Side-chain replacements in an antibody Fv against a Mesorhizobium DUF995 protein

The surface that this antibody Fv covers on the DUF995 domain-containing protein from Mesorhizobium consists of strands, a short loop and a helix. Much of it is nonpolar or aromatic, with a few charged and polar groups among the hydrophobic ones. All structures and effects on binding described here are computational predictions, not laboratory measurements.

Target sequence: MAVFLLASTAPSHAESYSNLQGKGYETGKLSRGASGSLGWFVSNGEKKYFCRMRVGVAYVGNTGMVAFTSSGRQIPADRKVYENYTGGPDPSIPQLSDLKAGKPNARDVGSCGPAK

Starting Fv: VH: QVQLVESGGGVVRPGRSLRLSCAASGFTLRDYSMNWVRQAPGKGLEWVAYINTQGDEKYYRDSVKGRFTISRDDSKNTLYLQMNSLRTEDTAVYYCARDNFIVGVRGDKIYFILVWGLGTTVTVSS VL: DIVMTQSPLSLSVTPGEPASISCRSSQSLLFNGEDNLLDWYLQKPGHSPQLLIYLVKYRLSGVPDRFSGSGSGTEYTLKISRVEAEDVGVYYCMQGLQFPRTFGQGTKLEIK

This is the structural model for those sequences.
Amino acid sequence: MAVFLLASTAPSHAESYSNLQGKGYETGKLSRGASGSLGWFVSNGEKKYFCRMRVGVAYVGNTGMVAFTSSGRQIPADRKVYENYTGGPDPSIPQLSDLKAGKPNARDVGSCGPAK
Amino acid sequence: QVQLVESGGGVVRPGRSLRLSCAASGFTLRDYSMNWVRQAPGKGLEWVAYINTQGDEKYYRDSVKGRFTISRDDSKNTLYLQMNSLRTEDTAVYYCARDNFIVGVRGDKIYFILVWGLGTTVTVSS
Amino acid sequence: DIVMTQSPLSLSVTPGEPASISCRSSQSLLFNGEDNLLDWYLQKPGHSPQLLIYLVKYRLSGVPDRFSGSGSGTEYTLKISRVEAEDVGVYYCMQGLQFPRTFGQGTKLEIK
């Protein structure tokens, strides 16, 4: 039986977002990768990675909030209810506009894998 | 304004069927998990059924499992409860109820029922 | 199934006096070491239920601050510091930890 050795895309080839930024990689706009997950293409012109978003909720302007479904669809969240629970504005919550513009904080970014 | 309005209740004999509808307005049903909760005359609240946002995860109380089916049509902004093989103990006011959620400190969504409908009455009597 | 037991089942209170309603669960409602998944509802006469307090102690916007909730694990309390005529109705606790979601039997609050 012939066994073909395929090129591995396993986690051992993953890069951290912070390492890619330190190497001068640029973050594109929020998009979907090959798996359909939300995230960002991160590239230096020669190599390209897809870094998954790990954000449960985001603020929308001064008064709004959205949550993300497992498929990445946005649903409205009640910001007053959330801030009542947390005791006020939560600085760890990103702005949706920053995520869309390719300006996430490192905490908002999960694993990065090779992309074409 | 956010509102849920149930319809389809009535008086039926045991063994018959009814289909309840719940029309949502002021919000997009697709974004929310939904419940049916019932209340027999002079009695307390009793949770009946649940459906998640995708419609692929459903839960029922044991006494209605196999007889009742919860469903959603997000294009019509409407929730349904198909009630088959009705029994006298199913006599109640039926409420449509919408979940709300928060994100807990560990990233999990935590759900609680926030929005209630007006209710529709089902009477099963011989 | 998690059994929710309320006491008392009926309360008659002079206006301006405090009221206290207990709710006991047959098992801990603690989720992920963080939150206890217990909510309080009021059903006023002739109306649908309405949420008062979520996750033990957080009042929904518009609920008067004379309502407060406390507790953890298997024991929970709703307090009304000064009962008013508009507080009349049936109070329910509900656990959201697992399906089926279950309510207490209800506590009917009346004005003496």
């Amino acid at each position: 039986m012939a066994v073909f050795l395929l090129a591995s895309t396993a986690p051992s080839h993953a890069e951290s977002y912070s390492n890619l930024q330190g190497k001068g990689y640029e973050t594109g706009k929020l998009s979907r990768g090959a798996s359909g997950s939300l995230g960002w293409f991160v590239s230096n012109g020669e190599k390209k990675y897809f870094c998954r978003m790990r954000v449960g909720v985001a603020y929308v302007g001064n008064t709004g909030m959205v949550a993300f479904t497992s498929s990445g669809r946005q649903i409205p969240a009640d910001r007053k209810v959330y801030e009542n629970y947390t005791g006020g504005p939560d600085p760890s919550i990103p702005q949706l506009s920053d995520l869309k513009a390719g300006k996430p904080n490192a905490r908002d970014v999960g694993s990065c894998g090779p992309a074409k | 304004q956010v509102q849920l309005v149930e319809s389809g209740g009535g008086v039926v004999r045991p063994g018959r069927s009814l289909r309840l509808s719940c029309a949502a307005s002021g919000f997009t049903l697709r974004d929310y998990s939904m419940n049916w909760v019932r209340q027999a005359p002079g009695k307390g609240l009793e949770w009946v059924a649940y459906i998640n946002t995708q419609g692929d995860e459903k839960y029922y109380r044991d006494s209605v499992k196999g007889r009742f089916t919860i469903s959603r049509d997000d294009s019509k902004n409407t929730l349904y409860l198909q009630m088959n093989s009705l029994r006298t103990e199913d006599t109640a006011v039926y409420y449509c109820a919408r979940d709300n959620f928060i994100v807990g400190v560990r990233g999990d969504k935590i759900y609680f029922i926030l929005v209630w409908g007006l209710g529709t009455t089902v009477t099963v009597s011989s | 199934d998690i059994v929710m037991t309320q006491s008392p089942l009926s309360l008659s209170v002079t206006p301006g006096e405090p009221a206290s309603i207990s709710c006991r669960s047959s098992q801990s409602l603690l989720f992920n070491g963080e939150d206890n998944l217990l909510d309080w509802y009021l059903q006023k006469p002739g109306h649908s239920p309405q949420l008062l307090i979520y996750l033990v102690k957080y009042r929904l916007s518009g609920v008067p601050d004379r309502f407060s909730g406390s507790g953890s694990g298997t024991e929970y309390t709703l307090k009304i510091s000064r009962v008013e005529a508009e507080d009349v109705g049936v109070y329910y606790c509900m656990q959201g930890l697992q399906f089926p979601r279950t309510f207490g039997q209800g506590t009917k609050l009346e004005i003496k």

Heavy- and light-chain residues carry the prefixes H: and L:, and residues without a prefix belong to the target. Numbering is sequential along each chain and follows no antibody convention. Each variant is made from, and compared with, the best design so far, called the incumbent.

In the starting model, the first heavy-chain complementarity-determining region, CDR-H1, lies against the strand residues Arg73, Ile75 and Pro76. CDR-H3 reaches from Val57, Ala67, Phe68 and Ile75 in the strands to Tyr82 and Tyr85 in the helix. The light chain meets the helix at Val81, Asn84 and Tyr85.

The first variant, H:Arg30→Ser, is predicted to be harmful. In CDR-H1, H:Arg30 rests against Arg73 and forms a backbone hydrogen bond with it, despite their like charges. Serine removes the repulsion but also most of the side chain, and the variant has no reliably predicted binding mode. The packing may be worth more than the repulsion costs.

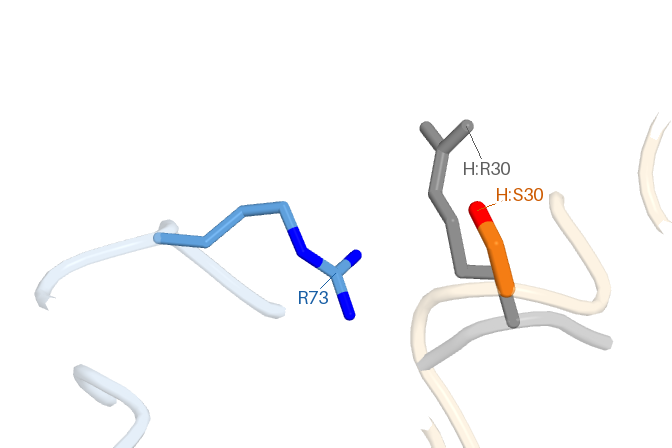
H:Arg30→Ser beside Arg73, with the old side chain in gray, the new one in orange and the target in blue. Each close-up shows one of several predicted models, with close polar atoms joined by dashes; some don't hold up in repeat predictions, and the text doesn't count them.

The combination H:Arg30→Trp + L:Leu55→Ile + L:Tyr58→Leu underperforms in silico. It alters a neighbor of Arg73 along with both CDR-L2 side chains that lie against Tyr85, shifting the branch point of one and removing the ring of the other. The resulting complex is uncertain, and the loss cannot be assigned to any one replacement.

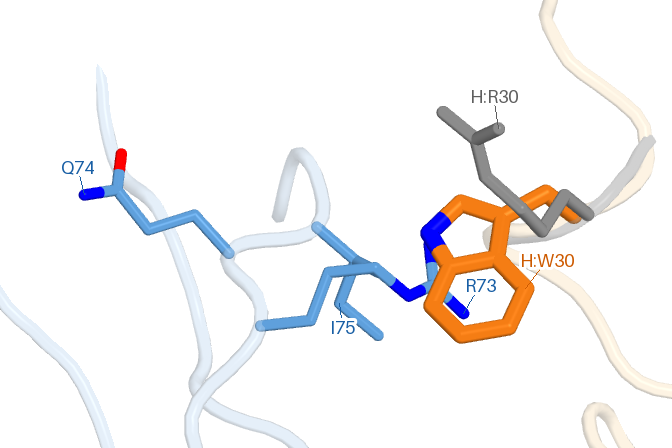
H:Arg30→Trp near Arg73, Gln74 and Ile75, with the variant superimposed on the incumbent's pose.

H:Asp31→Glu is computed to be unfavorable. The CDR-H1 aspartate forms a salt bridge with Arg73 while touching Ile75 and Pro76. Glutamate keeps the charge and adds a methylene group, yet the Fv can no longer be placed with confidence. This suggests that the position of the carboxylate matters as well as its charge.

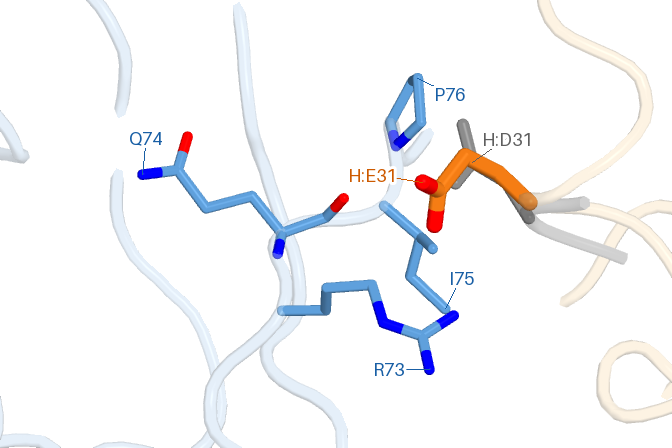
H:Asp31→Glu with Arg73, Gln74, Ile75 and Pro76.

In CDR-L2, L:Tyr58→Arg is expected to reduce affinity. The tyrosine lies against Tyr85, one aromatic side chain on another. Arginine is flexible and charged, and is probably a poorer partner for that ring, although its own contacts cannot be dependably modelled.

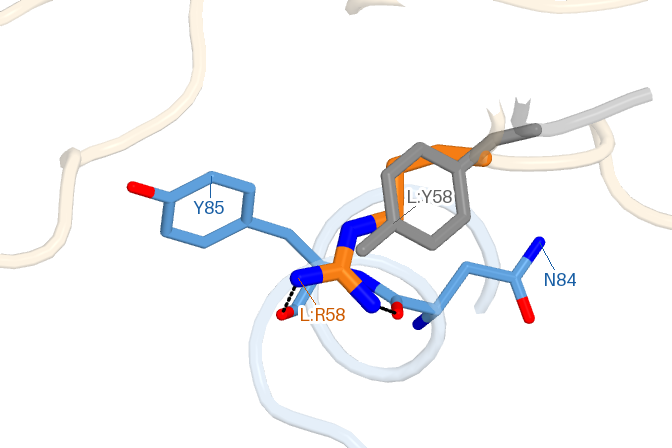
L:Tyr58→Arg beside Asn84 and Tyr85.

Taken alone, H:Arg30→Trp is predicted to be harmful. A rigid indole replaces the flexible chain that lies along Arg73, and no convincing complex emerges. Since both serine and tryptophan fall short of arginine, bulk alone does not appear to satisfy this position.

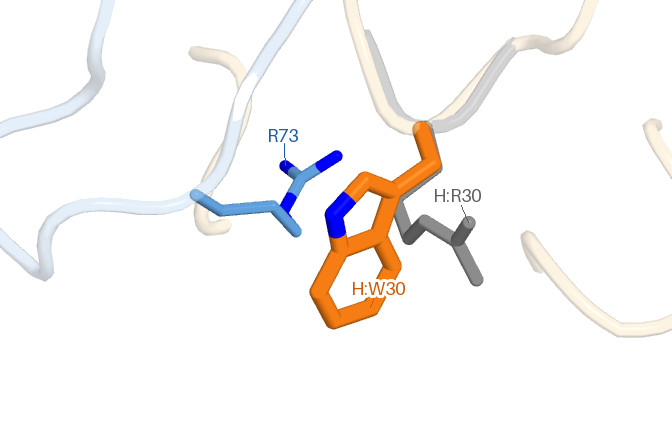
H:Arg30→Trp next to Arg73, with the variant overlaid on the incumbent's pose.

With L:Asp35→Asn + L:Leu55→Lys + L:Ser61→Ala, the modelled interface deteriorates. In the incumbent, L:Asp35 of CDR-L1 hydrogen-bonds to Tyr85 and joins L:Leu55 in packing against it, whereas L:Ser61 has no consistent contact with the target. The variant's placement is unresolved. Removing a negative charge and adding a positive one beside Tyr85 is a plausible cause, but the replacements are not separated here.

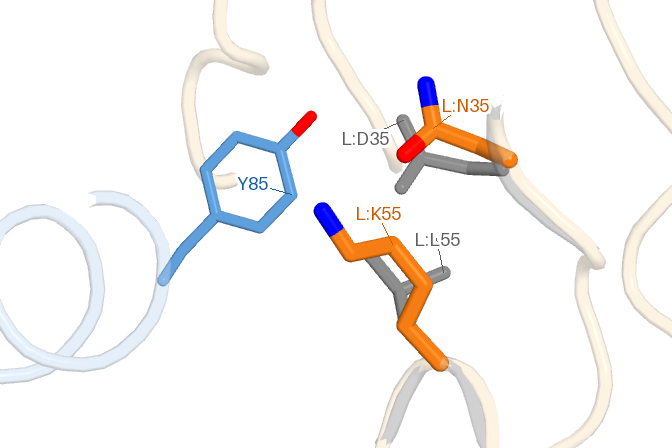
L:Asp35→Asn + L:Leu55→Lys around Tyr85, with the variant superimposed on the incumbent's pose.

The variant H:Asp31→Leu + H:Val105→Arg + H:Phe112→Ile is computed to be unfavorable. Leucine cannot keep the salt bridge to Arg73. The other replacements fall in CDR-H3, where H:Val105 only grazes Tyr85 and H:Phe112 only grazes Val81. With no trustworthy structure for the variant, any of these changes could be responsible, and the starting design remains the incumbent.

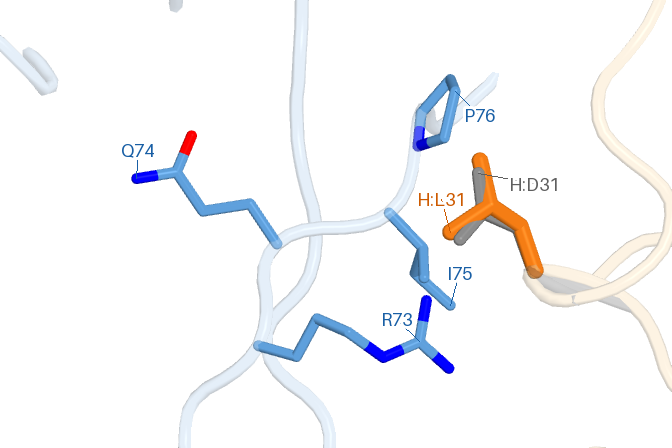
H:Asp31→Leu near Arg73, Gln74, Ile75 and Pro76, with the variant overlaid on the incumbent's pose.

In CDR-H3, H:Lys109→Phe is expected to enhance affinity greatly. The lysine donates a hydrogen bond to the backbone of Phe68, while the phenylalanine gives that up and settles against Ala67. A hydrophobic ring probably suits this nonpolar part of the strands better than an ammonium group, which is costly to withdraw from water. The gain comes even though H:Arg30 eases away from Arg73 and H:Asp31 from Ile75. This variant becomes the incumbent.

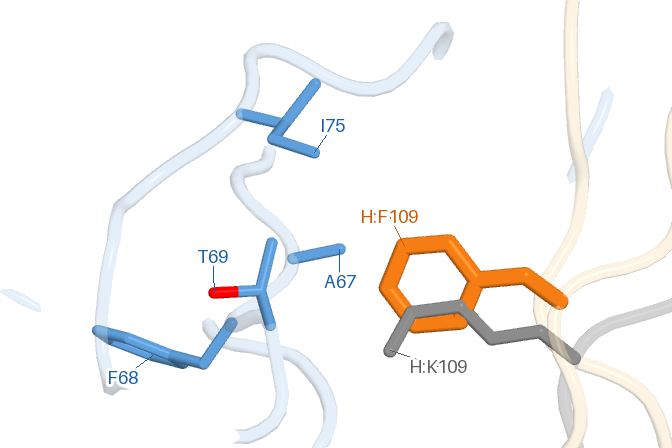
H:Lys109→Phe among Ala67, Phe68, Thr69 and Ile75.

On this background, H:Phe112→Ile underperforms in silico by a wide margin. H:Phe112 now sits against Val81 of the helix, and with isoleucine the predicted docking becomes unreliable. Both side chains are hydrophobic, so the reach and flat face of the ring are the likelier requirements.

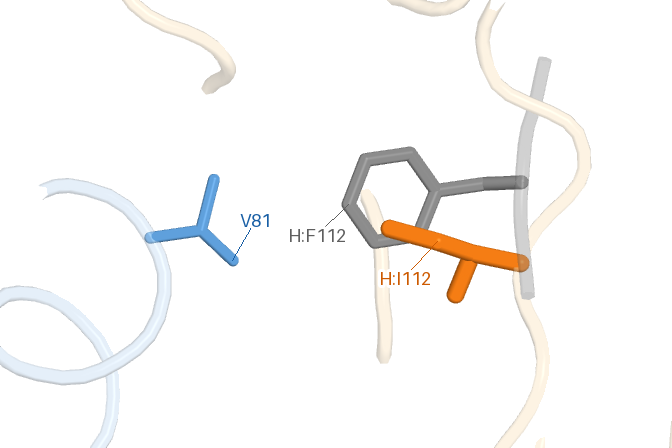
H:Phe112→Ile beside Val81.

H:Asp31→Leu, as a single replacement, is predicted to be very harmful. Leucine preserves the contact with Pro76 but loses the salt bridge to Arg73. Because the packing survives, the likely cost is that Arg73 stays at the interface without its countercharge.

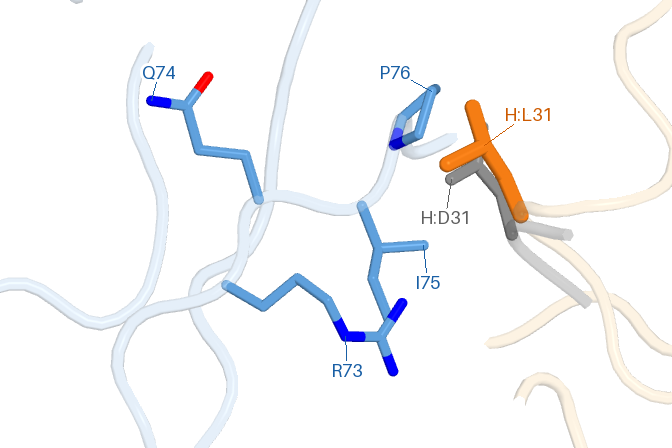
H:Asp31→Leu with Arg73, Gln74, Ile75 and Pro76.

After L:Asp35→Met, the modelled interface deteriorates sharply. Methionine still touches Tyr85 but does not reproduce the aspartate's hydrogen bond to it. Elsewhere, a hydrogen bond between H:Gln54 and Arg73 also disappears. Tyr85 seems to need a polar partner as well as neighbors for its ring.

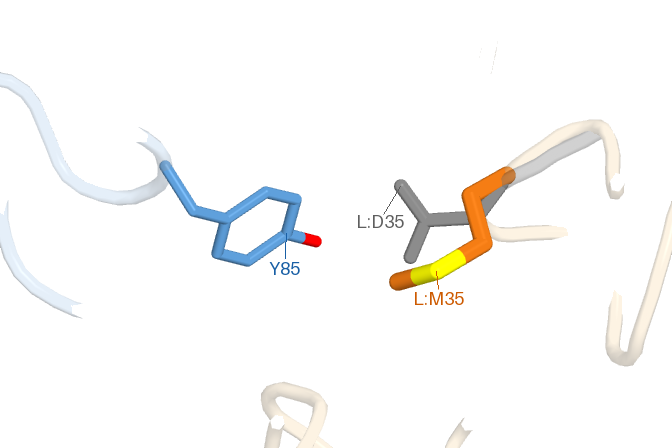
L:Asp35→Met beside Tyr85.

H:Phe101→Leu is computed to be unfavorable. This CDR-H3 phenylalanine spreads across Ala67, Ile75, Pro76 and Ala77. Leucine retains only Ile75 from that set, although its main chain forms a hydrogen bond with the main chain of Asp78. H:Tyr32 also gains contact with Pro76, and H:Phe109 with Thr69. In this setting, these additions apparently do not repay the lost packing.

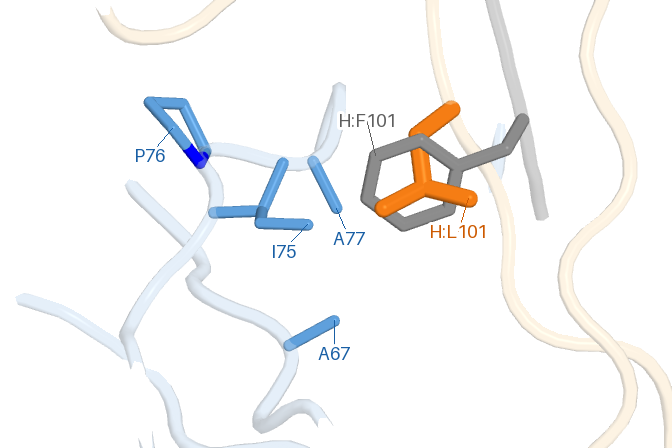
H:Phe101→Leu among Ala67, Ile75, Pro76 and Ala77.

The replacement H:Arg30→Tyr is expected to reduce affinity. In the incumbent, H:Arg30 merely brushes Arg73, whereas tyrosine packs against it. The contacts therefore do not explain the result, though it agrees with those for serine and tryptophan.

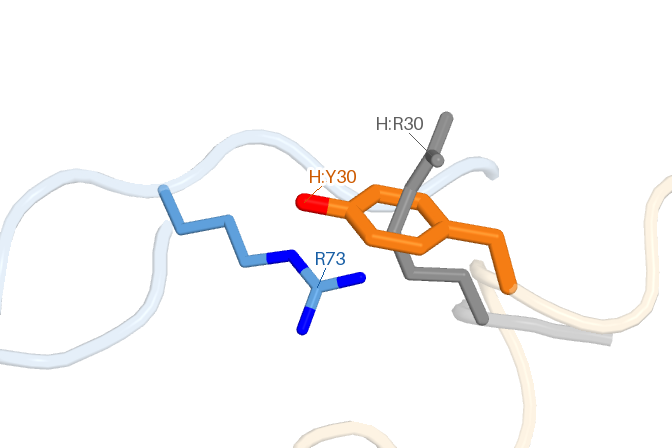
H:Arg30→Tyr next to Arg73.

The combination H:Asp31→Leu + H:Thr53→Asp + H:Phe101→Val outperforms the incumbent in silico. H:Leu31 again keeps Pro76 and surrenders the salt bridge, but in CDR-H2 the threonine's hydrogen bond to Arg73 is now succeeded by a salt bridge from H:Asp53. H:Val101 holds Ile75 and Ala77 while releasing Ala67 and Pro76. Around them, H:Tyr32 comes to rest on Pro76, H:Gln54 packs against Arg73, and H:Asn100 hydrogen-bonds to the backbone of Asp78.

A replacement that is very costly alone thus appears in a better-ranked design. A reasonable inference is that Arg73 needs a well-placed carboxylate, which either loop can supply. Neither H:Asp53 nor H:Val101 is tested alone, however, so the credit belongs to the set, and all three replacements are carried forward.

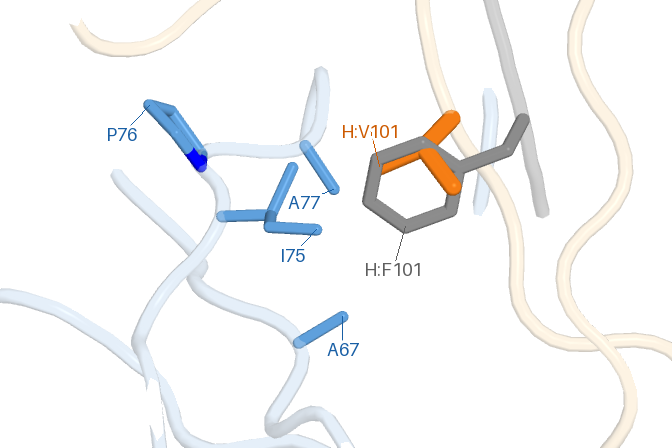
H:Phe101→Val among Ala67, Ile75, Pro76 and Ala77.

In the light-chain framework, L:Tyr54→Met is predicted to be helpful. The tyrosine lies against Val81 and hydrogen-bonds to its backbone and to Asn84, and methionine keeps only the nonpolar contact. CDR-H3 adjusts as well. H:Asn100 exchanges its bond to the backbone of Asp78 for one to the side chain, H:Val101 forms a main-chain hydrogen bond with Asp78, and H:Val105 packs against Tyr85, while H:Phe109 loses touch with Phe68. The slimmer, more flexible methionine may allow the target's loop and helix to sit better against CDR-H3. This variant is the new incumbent.

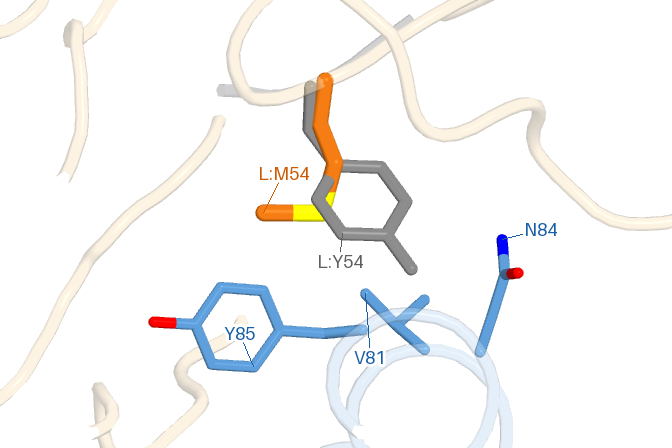
L:Tyr54→Met with Val81, Asn84 and Tyr85.

H:Phe109→Ser is computed to be strongly unfavorable. In the incumbent the ring covers Ala67, Thr69 and Ile75, a span that serine is too small to match, and the variant yields no dependable complex. Both lysine and serine rank far below phenylalanine, which points to a need for a large nonpolar side chain here.

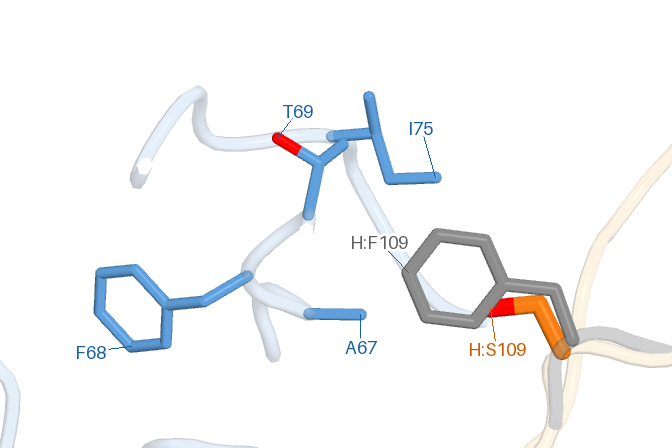
H:Phe109→Ser near Ala67, Phe68, Thr69 and Ile75, with the variant superimposed on the incumbent's pose.

With H:Gly107→Asp + H:Phe112→Asn + L:Asn32→Met, the modelled interface deteriorates severely. Neither H:Gly107 in CDR-H3 nor L:Asn32 in CDR-L1 makes lasting contact with the target, whereas H:Phe112 lies against Asp78 and Val81. The variant's binding geometry is uncertain. Loss of the ring would fit the isoleucine result, but the other replacements may contribute, since removing a glycine, for example, can restrict a loop's shape.

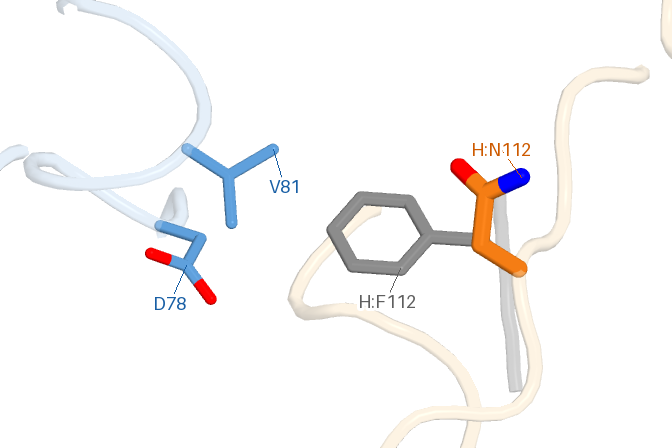
H:Phe112→Asn near Asp78 and Val81, with the variant overlaid on the incumbent's pose.

The best design of the series carries H:Asp31→Leu + H:Thr53→Asp + H:Phe101→Val + H:Lys109→Phe + L:Tyr54→Met. It far outperforms the starting Fv in silico, and its interface is predicted with confidence.

Final Fv: VH: QVQLVESGGGVVRPGRSLRLSCAASGFTLRLYSMNWVRQAPGKGLEWVAYINDQGDEKYYRDSVKGRFTISRDDSKNTLYLQMNSLRTEDTAVYYCARDNVIVGVRGDFIYFILVWGLGTTVTVSS VL: DIVMTQSPLSLSVTPGEPASISCRSSQSLLFNGEDNLLDWYLQKPGHSPQLLIMLVKYRLSGVPDRFSGSGSGTEYTLKISRVEAEDVGVYYCMQGLQFPRTFGQGTKLEIK

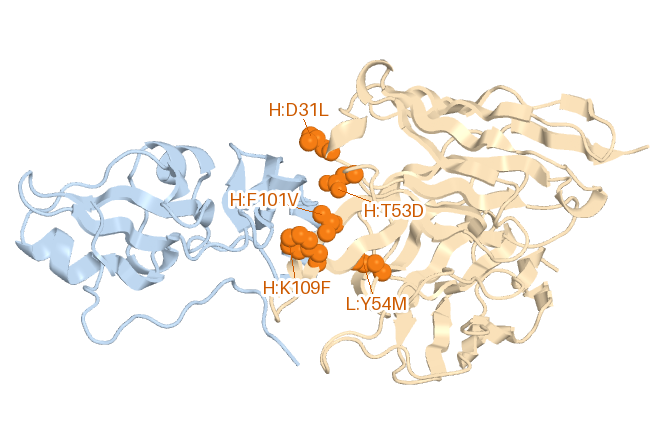
The whole final complex, with the target in pale blue, the Fv in pale orange and the side chains that differ from the start as orange spheres.

Against this target, the predictions favor a CDR-H3 that lays hydrophobic side chains across both the strands and the helix. Phenylalanine is preferred at H:109, over Ala67, Thr69 and Ile75, and at H:112, against Asp78 and Val81. H:Ile102 and H:Val105 add packing on the helix and H:Val103 on Val57, though none of these is varied alone. H:Asn100 and the backbone of H:Val101 hydrogen-bond to Asp78, and the smaller side chain at H:101 is supported only in combination.

The predictions also favor an acidic partner for each of Arg73 and Tyr85. Arg73 pairs with an aspartate at H:31 or, in the best design, at H:53, assisted by H:Gln54. Tyr85 takes a hydrogen bond from aspartate at L:35, with L:Leu55 and L:Tyr58 packed around it. Beside Val81, methionine is preferred to tyrosine at L:54. The changes to avoid, by the same predictions, are leaving Arg73 without a carboxylate, making L:35 nonpolar, putting arginine at L:58, giving up the ring at H:109 or H:112, and exchanging H:Arg30 for serine, tryptophan or tyrosine.